# Side-chain requirements of a minibinder against a Flavobacterium MarR regulator

The target was a MarR family transcriptional regulator from Flavobacterium, possibly one domain of it: MPVQLSDKKLELIEELGMHFEKSGMQPAASRIFALLMISDQGELSFEDIYGILNMSKSAASNSINFLIASDQVDFITKPGERKRYFRCKLKSLKEGVQKMLESMDVFNSILKKVLEQRAEETEEFNKGLEDVVSYLDFMKMELPALFLKWENLKK

The starting design was a 90-residue minibinder: MKKELVKRAKEVLERLYEAYQEWEKNKDDPDYDSDKLTDVAFELIKAVAEISPEKGKEAGKYIAWWMSLGMPFFVAMGEIREILDLAEEQ

The two are predicted to dock like this:
């Protein structure tokens, strides 16, 4: 049976897809990734994807290959079937958040070097930088406990 | 030779910087071809994967985190350059 999505889900696919486009992702890949996030079935065949989104087979194939290569999508096969069923990789999203927090620590370490090199006479600007460094230091110190609290809530 | 593969991947990375700057200048133009940026990003992932599948997968994650989670472009590309620099040392 064909996969059907409510009008509200179709609108949300476009909204989320436009969000990905604003960061530079091509429109076809953006909509496929959004579809896989929003679909209740959890995984979709190639035919489901290009059919639901009304896109050419070549555009869907190229975009799916990009999404797989970028670790955003994988696939399974089902017993007794040769079709691939594509799905969103949610584990990669959580890993990405953790990596973004790590990159903030690199930025913060450079800001501390900037403060060491600035003239002491620029007190107001230097205090502003110190406030940013203090905020980032606080976030770094608190995040491990926050992640542990999150893991305990999942029990 | 792995050093030649790393050099090629770094050349693709430079083209991605150029594509990003072009996209930033033109993203509000409805006639601008927005597929180009993603196409170069995909080429970069493939070029890194030729060095090793594991490095290609890691580069692909940074591309995704930039495009899907809003990791700043220059942060993500700095991480990919680090992958390439470490690969060159080996």
């Amino acid at each position: 049976m064909p996969v059907q999505l409510s009008d509200k889900k179709l609108e949300l696919i476009e909204e989320l897809g436009m969000h990905f486009e604003k960061s530079g992702m091509q429109p076809a890949a953006s909509r496929i990734f959004a579809l896989l996030m929003i679909s209740d079935q959890g995984e979709l065949s190639f035919e489901d994807i290009y059919g639901i989104l009304n896109m050419s087979k070549s555009a869907a194939s190229n975009s799916i290959n990009f999404l797989i290569a970028s670790d955003q999508v994988d696939f399974i096969t089902k017993p007794g079937e040769r079709k691939r069923y594509f799905r969103c990789k949610l584990k990669s999203l959580k890993e990405g958040v953790q990596k973004m927090l790590e990159s903030m620590d690199v930025f913060n370490s450079i800001l501390k070097k900037v403060l060491e090199q600035r003239a002491e006479e620029t007190e107001e600007f230097n205090k502003g930088l110190e406030d940013v460094v203090s905020y980032l230091d606080f976030m770094k110190m608190e995040l491990p406990a926050l992640f542990l609290k999150w893991e305990n809530l999942k029990k | 030779m792995k050093k030649e593969l790393v050099k090629r991947a770094k050349e693709v990375l430079e083209r991605l910087y150029e594509a990003y700057q072009e996209w930033e200048k033109n993203k509000d133009d409805p006639d601008y071809d927005s597929d180009k940026l993603t196409d170069v990003a995909f080429e970069l992932i493939k070029a890194v994967a030729e060095i090793s599948p594991e490095k290609g997968k890691e580069a692909g994650k940074y591309i995704a985190w930039w495009m899907s989670l809003g990791m700043p472009f220059f942060v993500a590309m700095g991480e990919i350059r680090e992958i390439l620099d470490l690969a060159e040392e080996q």

The site on the target was largely helical. It comprised the stretch from His19 to Pro27, including a loop at Gly24–Gln26, nearby Phe33, the segment from Asn62 to Gln72, and a helix running from Ser92 to Ser103. The binder faced it mainly with helices 2 and 3. All structures and effects on binding described here were computed, not measured. Mutations always refer to the binder, and each trial was built on and compared with the reference, the best design up to that point.

1. Phe42Trp + Ser68His + Gly70Ala. Phe42 in helix 2 lay against target Asn65, Phe66 and Ala69. Ser68 in helix 3 touched target Phe20 and hydrogen-bonded to Gln72, while loop residue Gly70 grazed target Met100. The variant ranked worse. Trp42 exchanged target Ala69 for Asn62, His68 added target Phe33, and Ala70 brushed target Leu93. Binder Thr38 and Asp39 each lost a hydrogen bond to the target loop, suggesting that the added bulk shifted helix 2.

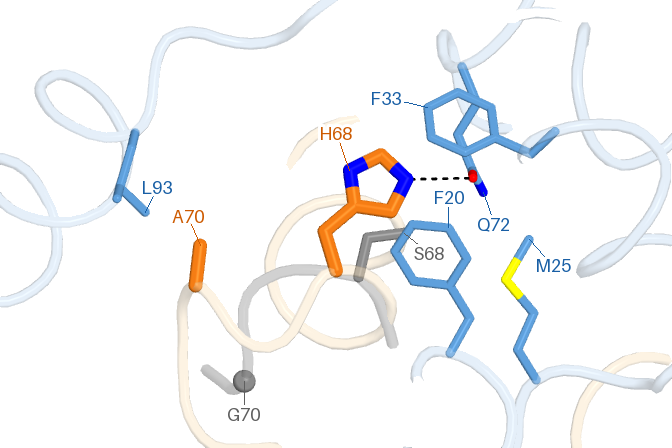
Ser68His and Gly70Ala near target Phe20, Phe33, Gln72 and Leu93, with old side chains gray, new ones orange and target residues blue. Only one of the repeated predictions is pictured each time, with dashes for its possible hydrogen bonds; the text goes by what most predictions agree on, which may be fewer bonds.

2. Trp23Glu + Ser34Trp + Met67Val. Trp23 in helix 1 covered target Lys22, Ser23 and Gly24, loop residue Ser34 skimmed target Gly24, Gln26 and Pro27, and Met67 in helix 3 met target Gly24, Met25 and Phe66. Computed binding fell sharply, and the binder could not be placed reliably. Glutamate and valine may have left the target loop poorly covered, although the bulky Trp34 could also have interfered.

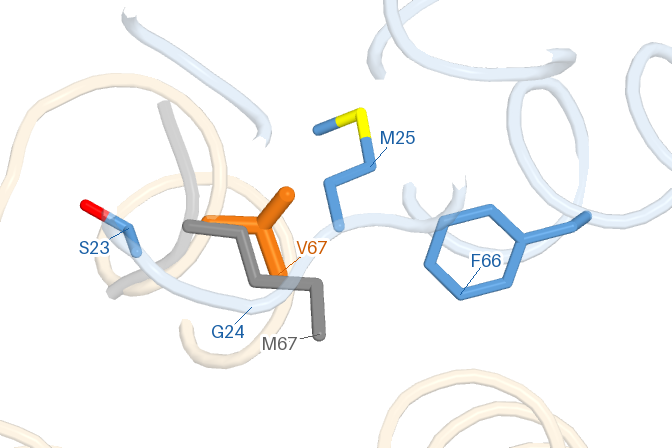
Met67Val, superimposed on the reference pose, with target Ser23, Gly24, Met25 and Phe66.

3. Leu37Phe + Tyr62Leu. Leu37 in helix 2 rested on target Gly24, and Tyr62 in helix 3 had marginal contact with target Lys99. The predicted effect was strongly negative, with no dependable bound structure. Glycine lets a partner approach the backbone closely, and a rigid ring may not have fitted there.

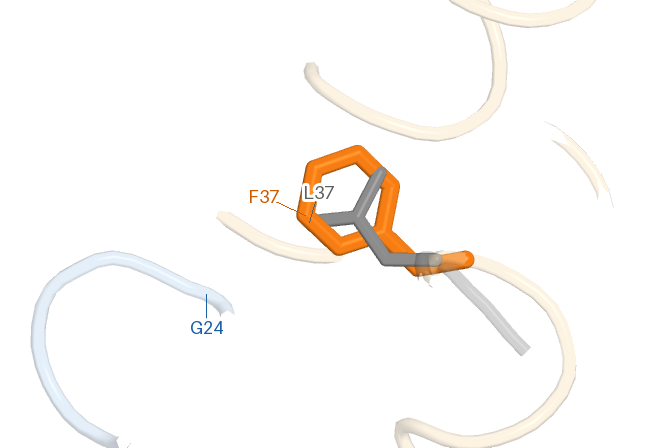
Leu37Phe beside target Gly24.

4. Leu37Gly + Ser68Gln. These mutations removed the side chain on target Gly24 and lengthened the one facing target Phe20 and Gln72. The design ranked far worse. Gly37 made no lasting contact, while Gln68 also reached target Met25 and Phe33 but lacked serine's hydrogen bond. Lost packing, glycine's tendency to weaken helices and an amide among nonpolar groups were all plausible costs.

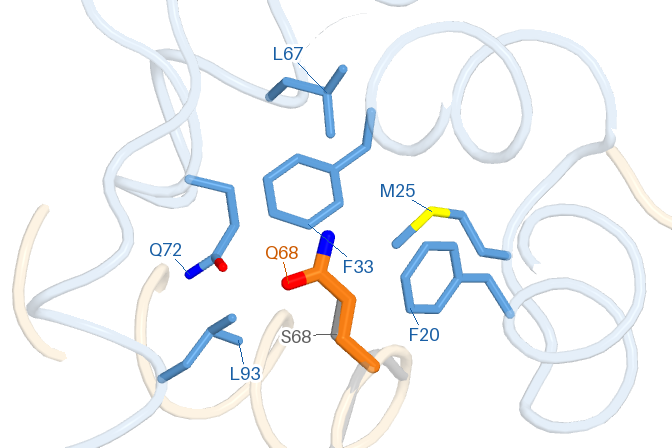
Ser68Gln among target Phe20, Met25, Phe33, Leu67, Gln72 and Leu93.

5. Asp39Asn + Lys61Arg. Asp39 in helix 2 hydrogen-bonded to target Gln26. Lys61 in helix 3 touched target Asp71 and formed a salt bridge with Glu95. Together the mutations were predicted to improve binding, and the variant became the reference. Arg61 moved the salt bridge to target Asp71, and Asn39 only brushed target Gln26 and Asn62. The new charge pairing or the removal of an acid may have helped, but the trial could not separate them.

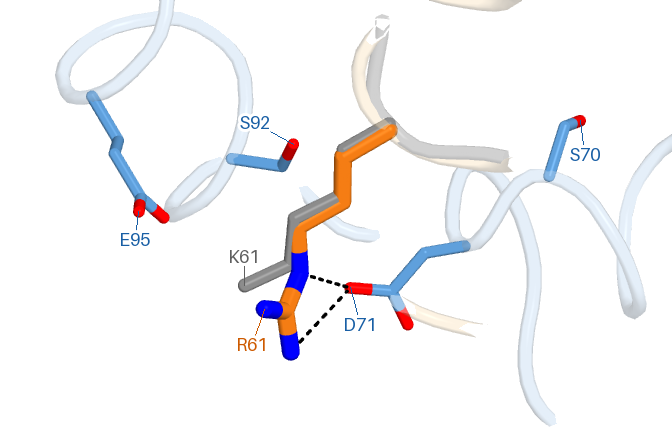
Lys61Arg with target Ser70, Asp71, Ser92 and Glu95.

6. Asp35Glu + Lys57Glu + Ser68Phe. Asp35 in helix 2 now just reached target Gln26 and Pro27, Lys57 in helix 3 lay on target Asp71 near Lys89, and Ser68 touched target Phe20. Computed binding went down steeply. Glu35 still grazed target Gln26, but Glu57 placed a negative charge beside target Asp71. Phe68 contacted target Phe20, Met25, Phe33, Leu67 and Gln72, while binder Met67 took over from Trp66 in hydrogen-bonding to target Ser23. Repulsion and crowding probably outweighed the extra packing.

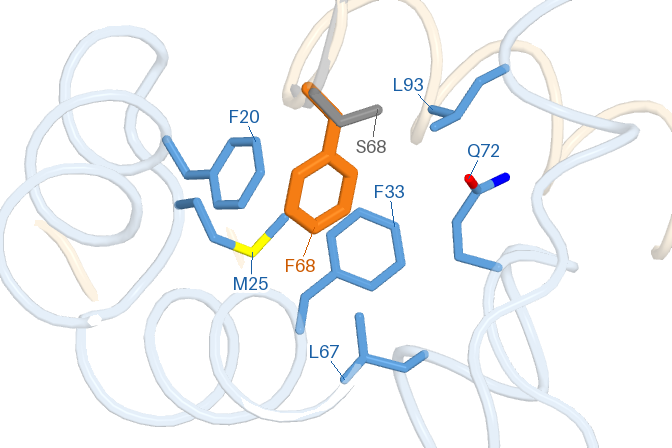
Ser68Phe among target Phe20, Met25, Phe33, Leu67, Gln72 and Leu93.

7. Phe42Ile + Met71Arg. Phe42 spanned target Asn65, Phe66 and Ala69, and loop residue Met71 lay against target Lys99 and Met100. The pair was predicted to impair binding severely, leaving the complex uncertain. Isoleucine lacks the ring's broad face, and arginine would bring positive charge toward target Lys99, so either could have been responsible.

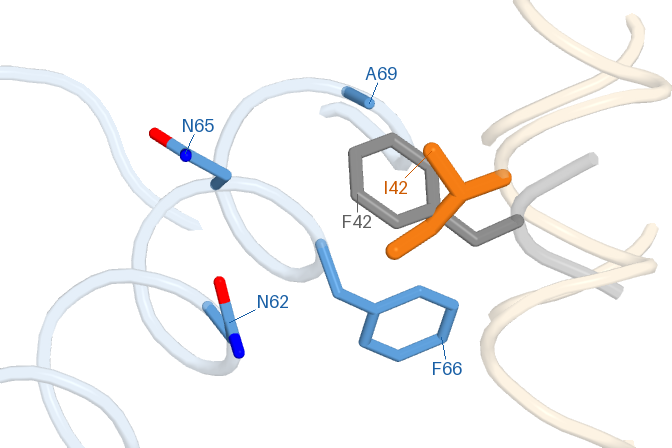
Phe42Ile opposite target Asn62, Asn65, Phe66 and Ala69.

8. Asn39Leu + Trp66Tyr. Asn39 was in slight contact with target Gln26 and Asn62, and Trp66 in helix 3 hydrogen-bonded to the backbone of target Ser23. The ranking was essentially unchanged, and the reference was retained. Leu39 had no persistent partner, whereas Tyr66 kept the hydrogen bond and also leaned on that serine. Position 39 thus appeared peripheral, and another aromatic hydrogen-bond donor seemed adequate at 66.

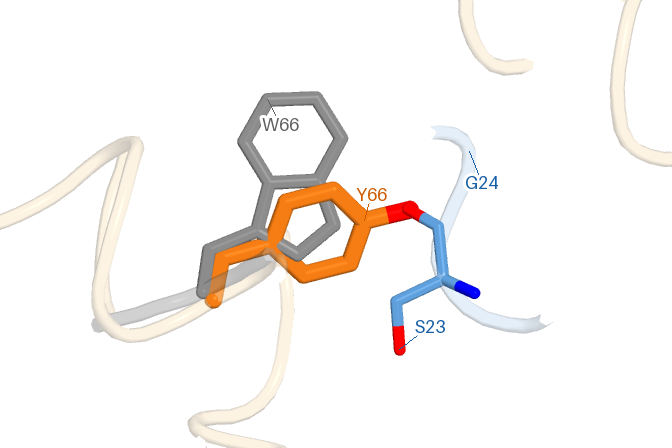
Trp66Tyr beside target Ser23 and Gly24.

9. Trp23Thr + Gly60Gln + Arg61Leu. Trp23 covered target Lys22 to Gly24, Gly60 in helix 3 passed close to target Ala69 and Ser70, and Arg61 paired with target Asp71. This variant ranked much worse and had no credible placement. It removed a large ring and a salt bridge while adding a side chain where space was probably scarce.

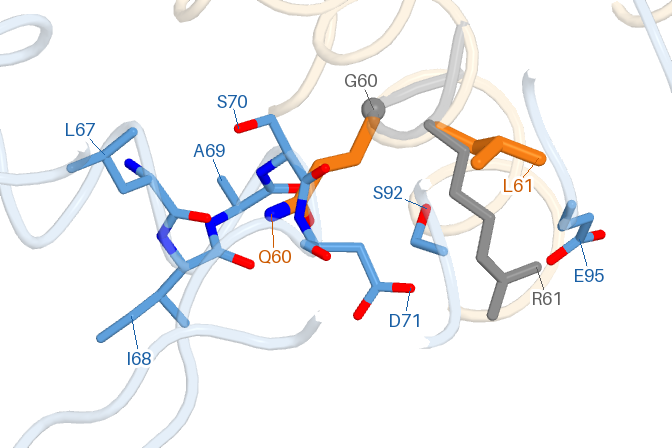
Arg61Leu and Gly60Gln, superimposed on the reference pose, with target Leu67 to Asp71, Ser92 and Glu95.

10. Phe42Leu + Leu69Glu. Phe42 sat on the patch around target Phe66, and Leu69 in helix 3 met target Leu93, Gly96 and Met100. The predicted effect was large and negative. Leu42 retained only target Phe66, and Glu69 only target Leu93. Both patches lost coverage, and a carboxylate probably paid heavily for giving up water among nonpolar neighbors.

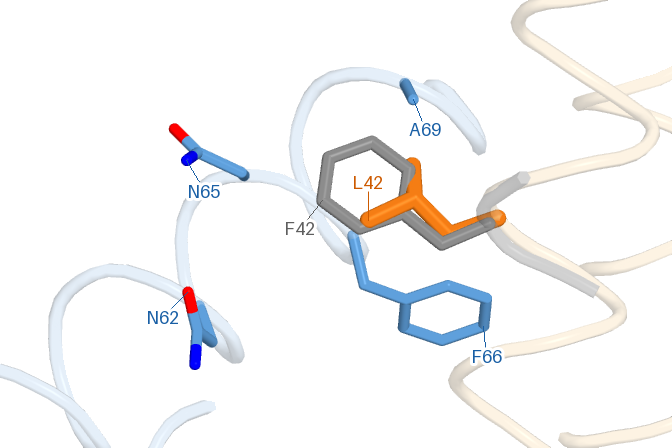
Phe42Leu opposite target Asn62, Asn65, Phe66 and Ala69.

11. Gly60Leu + Met67Thr. Gly60 skirted target Ala69 and Ser70, and Met67 bridged target Gly24, Met25 and Phe66. Computed binding dropped markedly, and no trustworthy complex emerged. Leucine may have held the helices apart, while threonine, short and branched like the earlier valine, probably lacked methionine's reach.

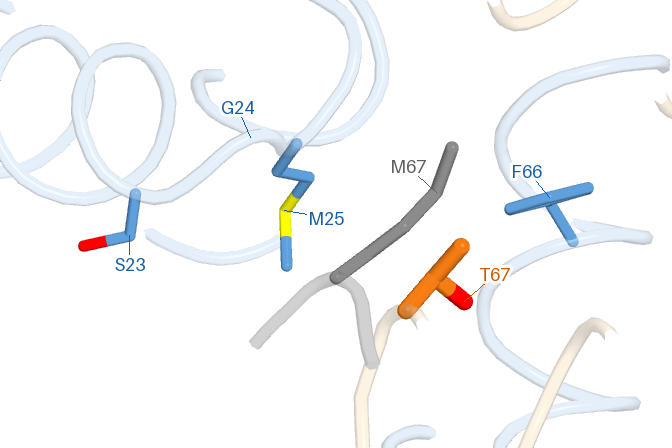
Met67Thr with target Ser23, Gly24, Met25 and Phe66.

12. Phe42Glu + Gly56Tyr + Ser68Glu. Phe42 covered target Asn65, Phe66 and Ala69, Gly56 in helix 3 barely reached that alanine, and Ser68 adjoined target Phe20. The combination ranked far below the reference. Glu42 kept only target Phe66, Tyr56 settled on target Ala69, and Glu68 extended among target Phe20, Met25, Phe33 and Gln72. Placing acids against aromatic surfaces was the likely penalty.

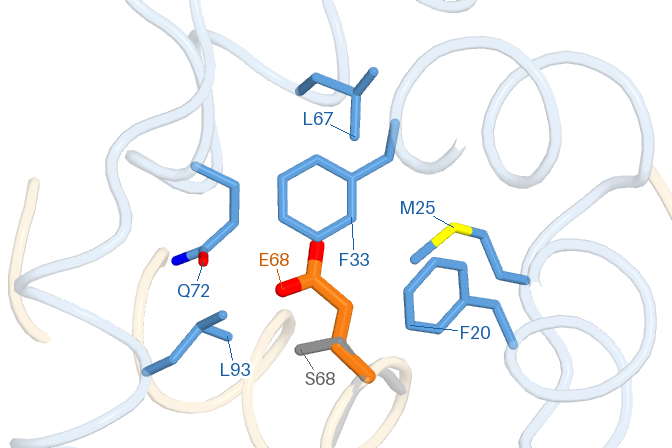
Ser68Glu among target Phe20, Met25, Phe33, Leu67, Gln72 and Leu93.

13. Phe42Val + Arg61Phe. The original residues supplied the ring against target Phe66 and the salt bridge to target Asp71. Replacing them was predicted to impair binding greatly, and the binder's position became uncertain. Valine was probably too small for the patch, and phenylalanine offered the target acid no complementary charge.

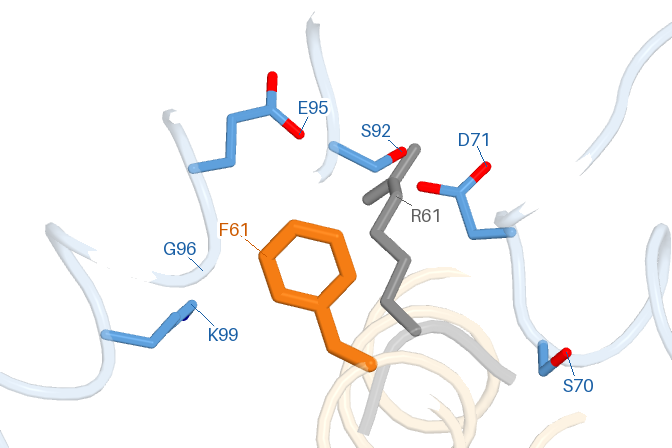
Arg61Phe near target Ser70, Asp71, Ser92, Glu95, Gly96 and Lys99.

14. Ile63Ala + Leu69Asp. Both sites lay in helix 3, Ile63 against target Phe66 and Leu69 against target Leu93, Gly96 and Met100. The design ranked much worse, without a reliable structure for the complex. Alanine may have left a cavity, and aspartate, like glutamate before it, seemed ill suited to the nonpolar surroundings of position 69.

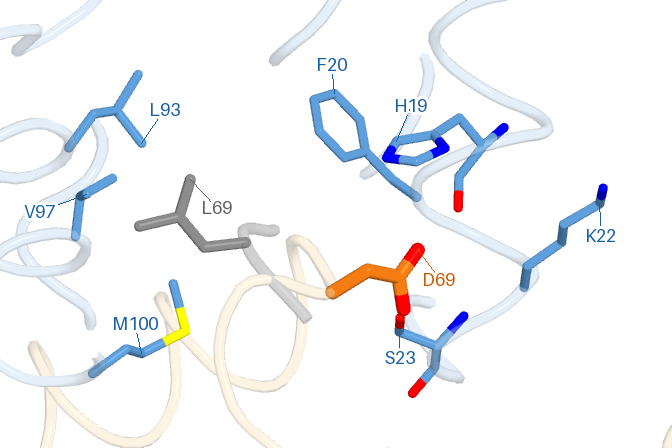
Leu69Asp, superimposed on the reference pose, among target His19, Phe20, Lys22, Ser23, Leu93, Val97 and Met100.

15. Ser34Asn + Ile45Arg. Ser34 now rested on target Pro27, and Ile45 in helix 2 on target Phe66, Ala69 and Ser70. The predicted effect was severely negative, and no convincing bound arrangement was found. A long, charged arginine on a compact, uncharged patch was the more obvious suspect, although asparagine could have contributed.

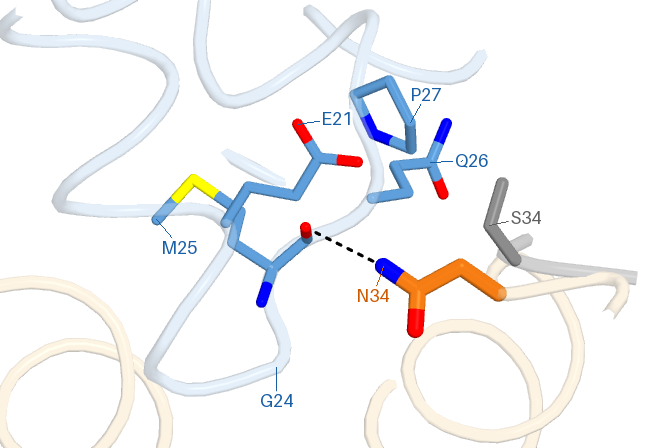
Ser34Asn near target Glu21 and Gly24 to Pro27.

16. Ser34Pro + Ala64Gly + Leu69Ile. Ser34 touched target Pro27, Ala64 in helix 3 abutted target Ser70 and Gln72, and Leu69 met target Leu93, Gly96 and Met100. Computed binding went up, and this design became the reference. Pro34 stayed on target Pro27, Gly64 only grazed alanine's former partners, and Ile69 lay on target Gly96 and Val97. Binder Ser68 moved from target Phe20 to Phe33. Proline may have stiffened the loop and glycine eased a tight approach, but no mutation could be credited alone.

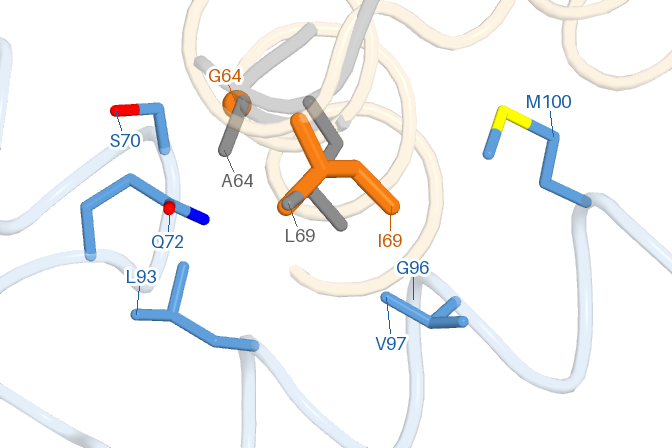
Leu69Ile and Ala64Gly with target Ser70, Gln72, Leu93, Gly96, Val97 and Met100.

17. Asn26Asp + Arg61Lys + Ile69Leu. Asn26 in helix 1 had no regular target partner, Arg61 touched target Asp71, and Ile69 touched target Gly96 and Val97. The variant ranked about level with the reference, which was kept. Asp26 remained unengaged, Lys61 regained its salt bridge to target Glu95, and Leu69 added target Leu93 and Met100. Side-chain class therefore seemed to matter more than exact identity at 61 and 69, hinting that the earlier predicted gains owed something to the accompanying mutations.

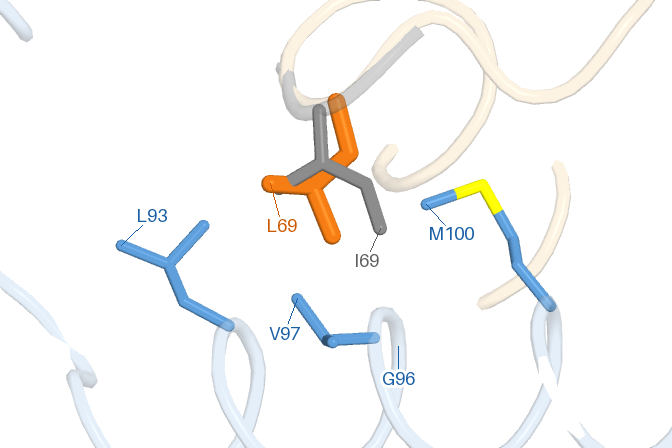
Ile69Leu against target Leu93, Gly96, Val97 and Met100.

18. Gly64His + Trp65Asn + Ser68Leu. In helix 3, Gly64 skimmed target Ser70 and Gln72. Trp65 hydrogen-bonded to target Ser92 and covered Glu95, Gly96 and Lys99, while Ser68 touched target Phe33 and hydrogen-bonded to Gln72. The set was predicted to impair binding substantially. His64 met target Gln72 and bonded to the Ser92 backbone, but Asn65 scarcely reached target Gly96 and Lys99. Leu68 contacted target Phe20, Met25, Phe33 and Gln72 without a hydrogen bond. The new contacts apparently could not offset the missing indole, and may themselves have caused crowding.

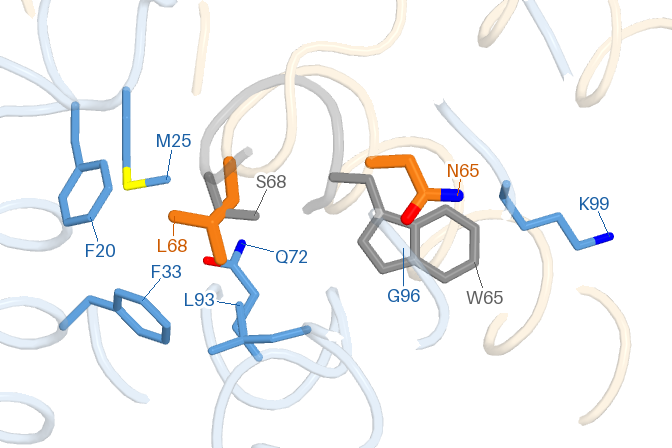
Ser68Leu and Trp65Asn with target Phe20, Met25, Phe33, Gln72, Leu93, Gly96 and Lys99.

The best design was that of trial 16, carrying Ser34Pro + Asp39Asn + Lys61Arg + Ala64Gly + Leu69Ile. It ranked far better than the start, and its interface was predicted with confidence: MKKELVKRAKEVLERLYEAYQEWEKNKDDPDYDPDKLTNVAFELIKAVAEISPEKGKEAGRYIGWWMSIGMPFFVAMGEIREILDLAEEQ

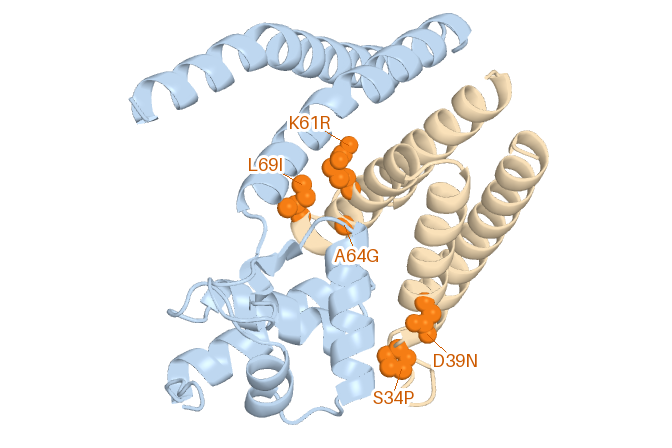
The final complex, with the target pale blue, the binder pale orange and side chains that differ from the start as orange spheres.

Because mutations were always combined, the preferences at individual positions remained inferences. The predictions favored close coverage of the target's Gly24 loop by binder Trp23, Leu37 and Met67, with backbone hydrogen bonds from Thr38 and from tryptophan or tyrosine at 66. Around target Phe66 and Ala69, they favored phenylalanine at binder position 42, supported by Ile45 and Ile63. Along the target helix bearing Gly96, they favored binder Trp65, leucine or isoleucine at 69, and Met71. Arginine or lysine suited binder position 61, beside target Asp71 and Glu95, and proline was accommodated at 34.

The predictions also favored small residues at binder positions 60, 64 and 68. Every variant with a larger residue at 68 ranked worse, even though it touched more of the target. The changes to avoid were charges on the nonpolar patches, an acid at binder position 57 facing target Asp71, shortening of the main packing side chains, and added bulk where the two proteins already lay close.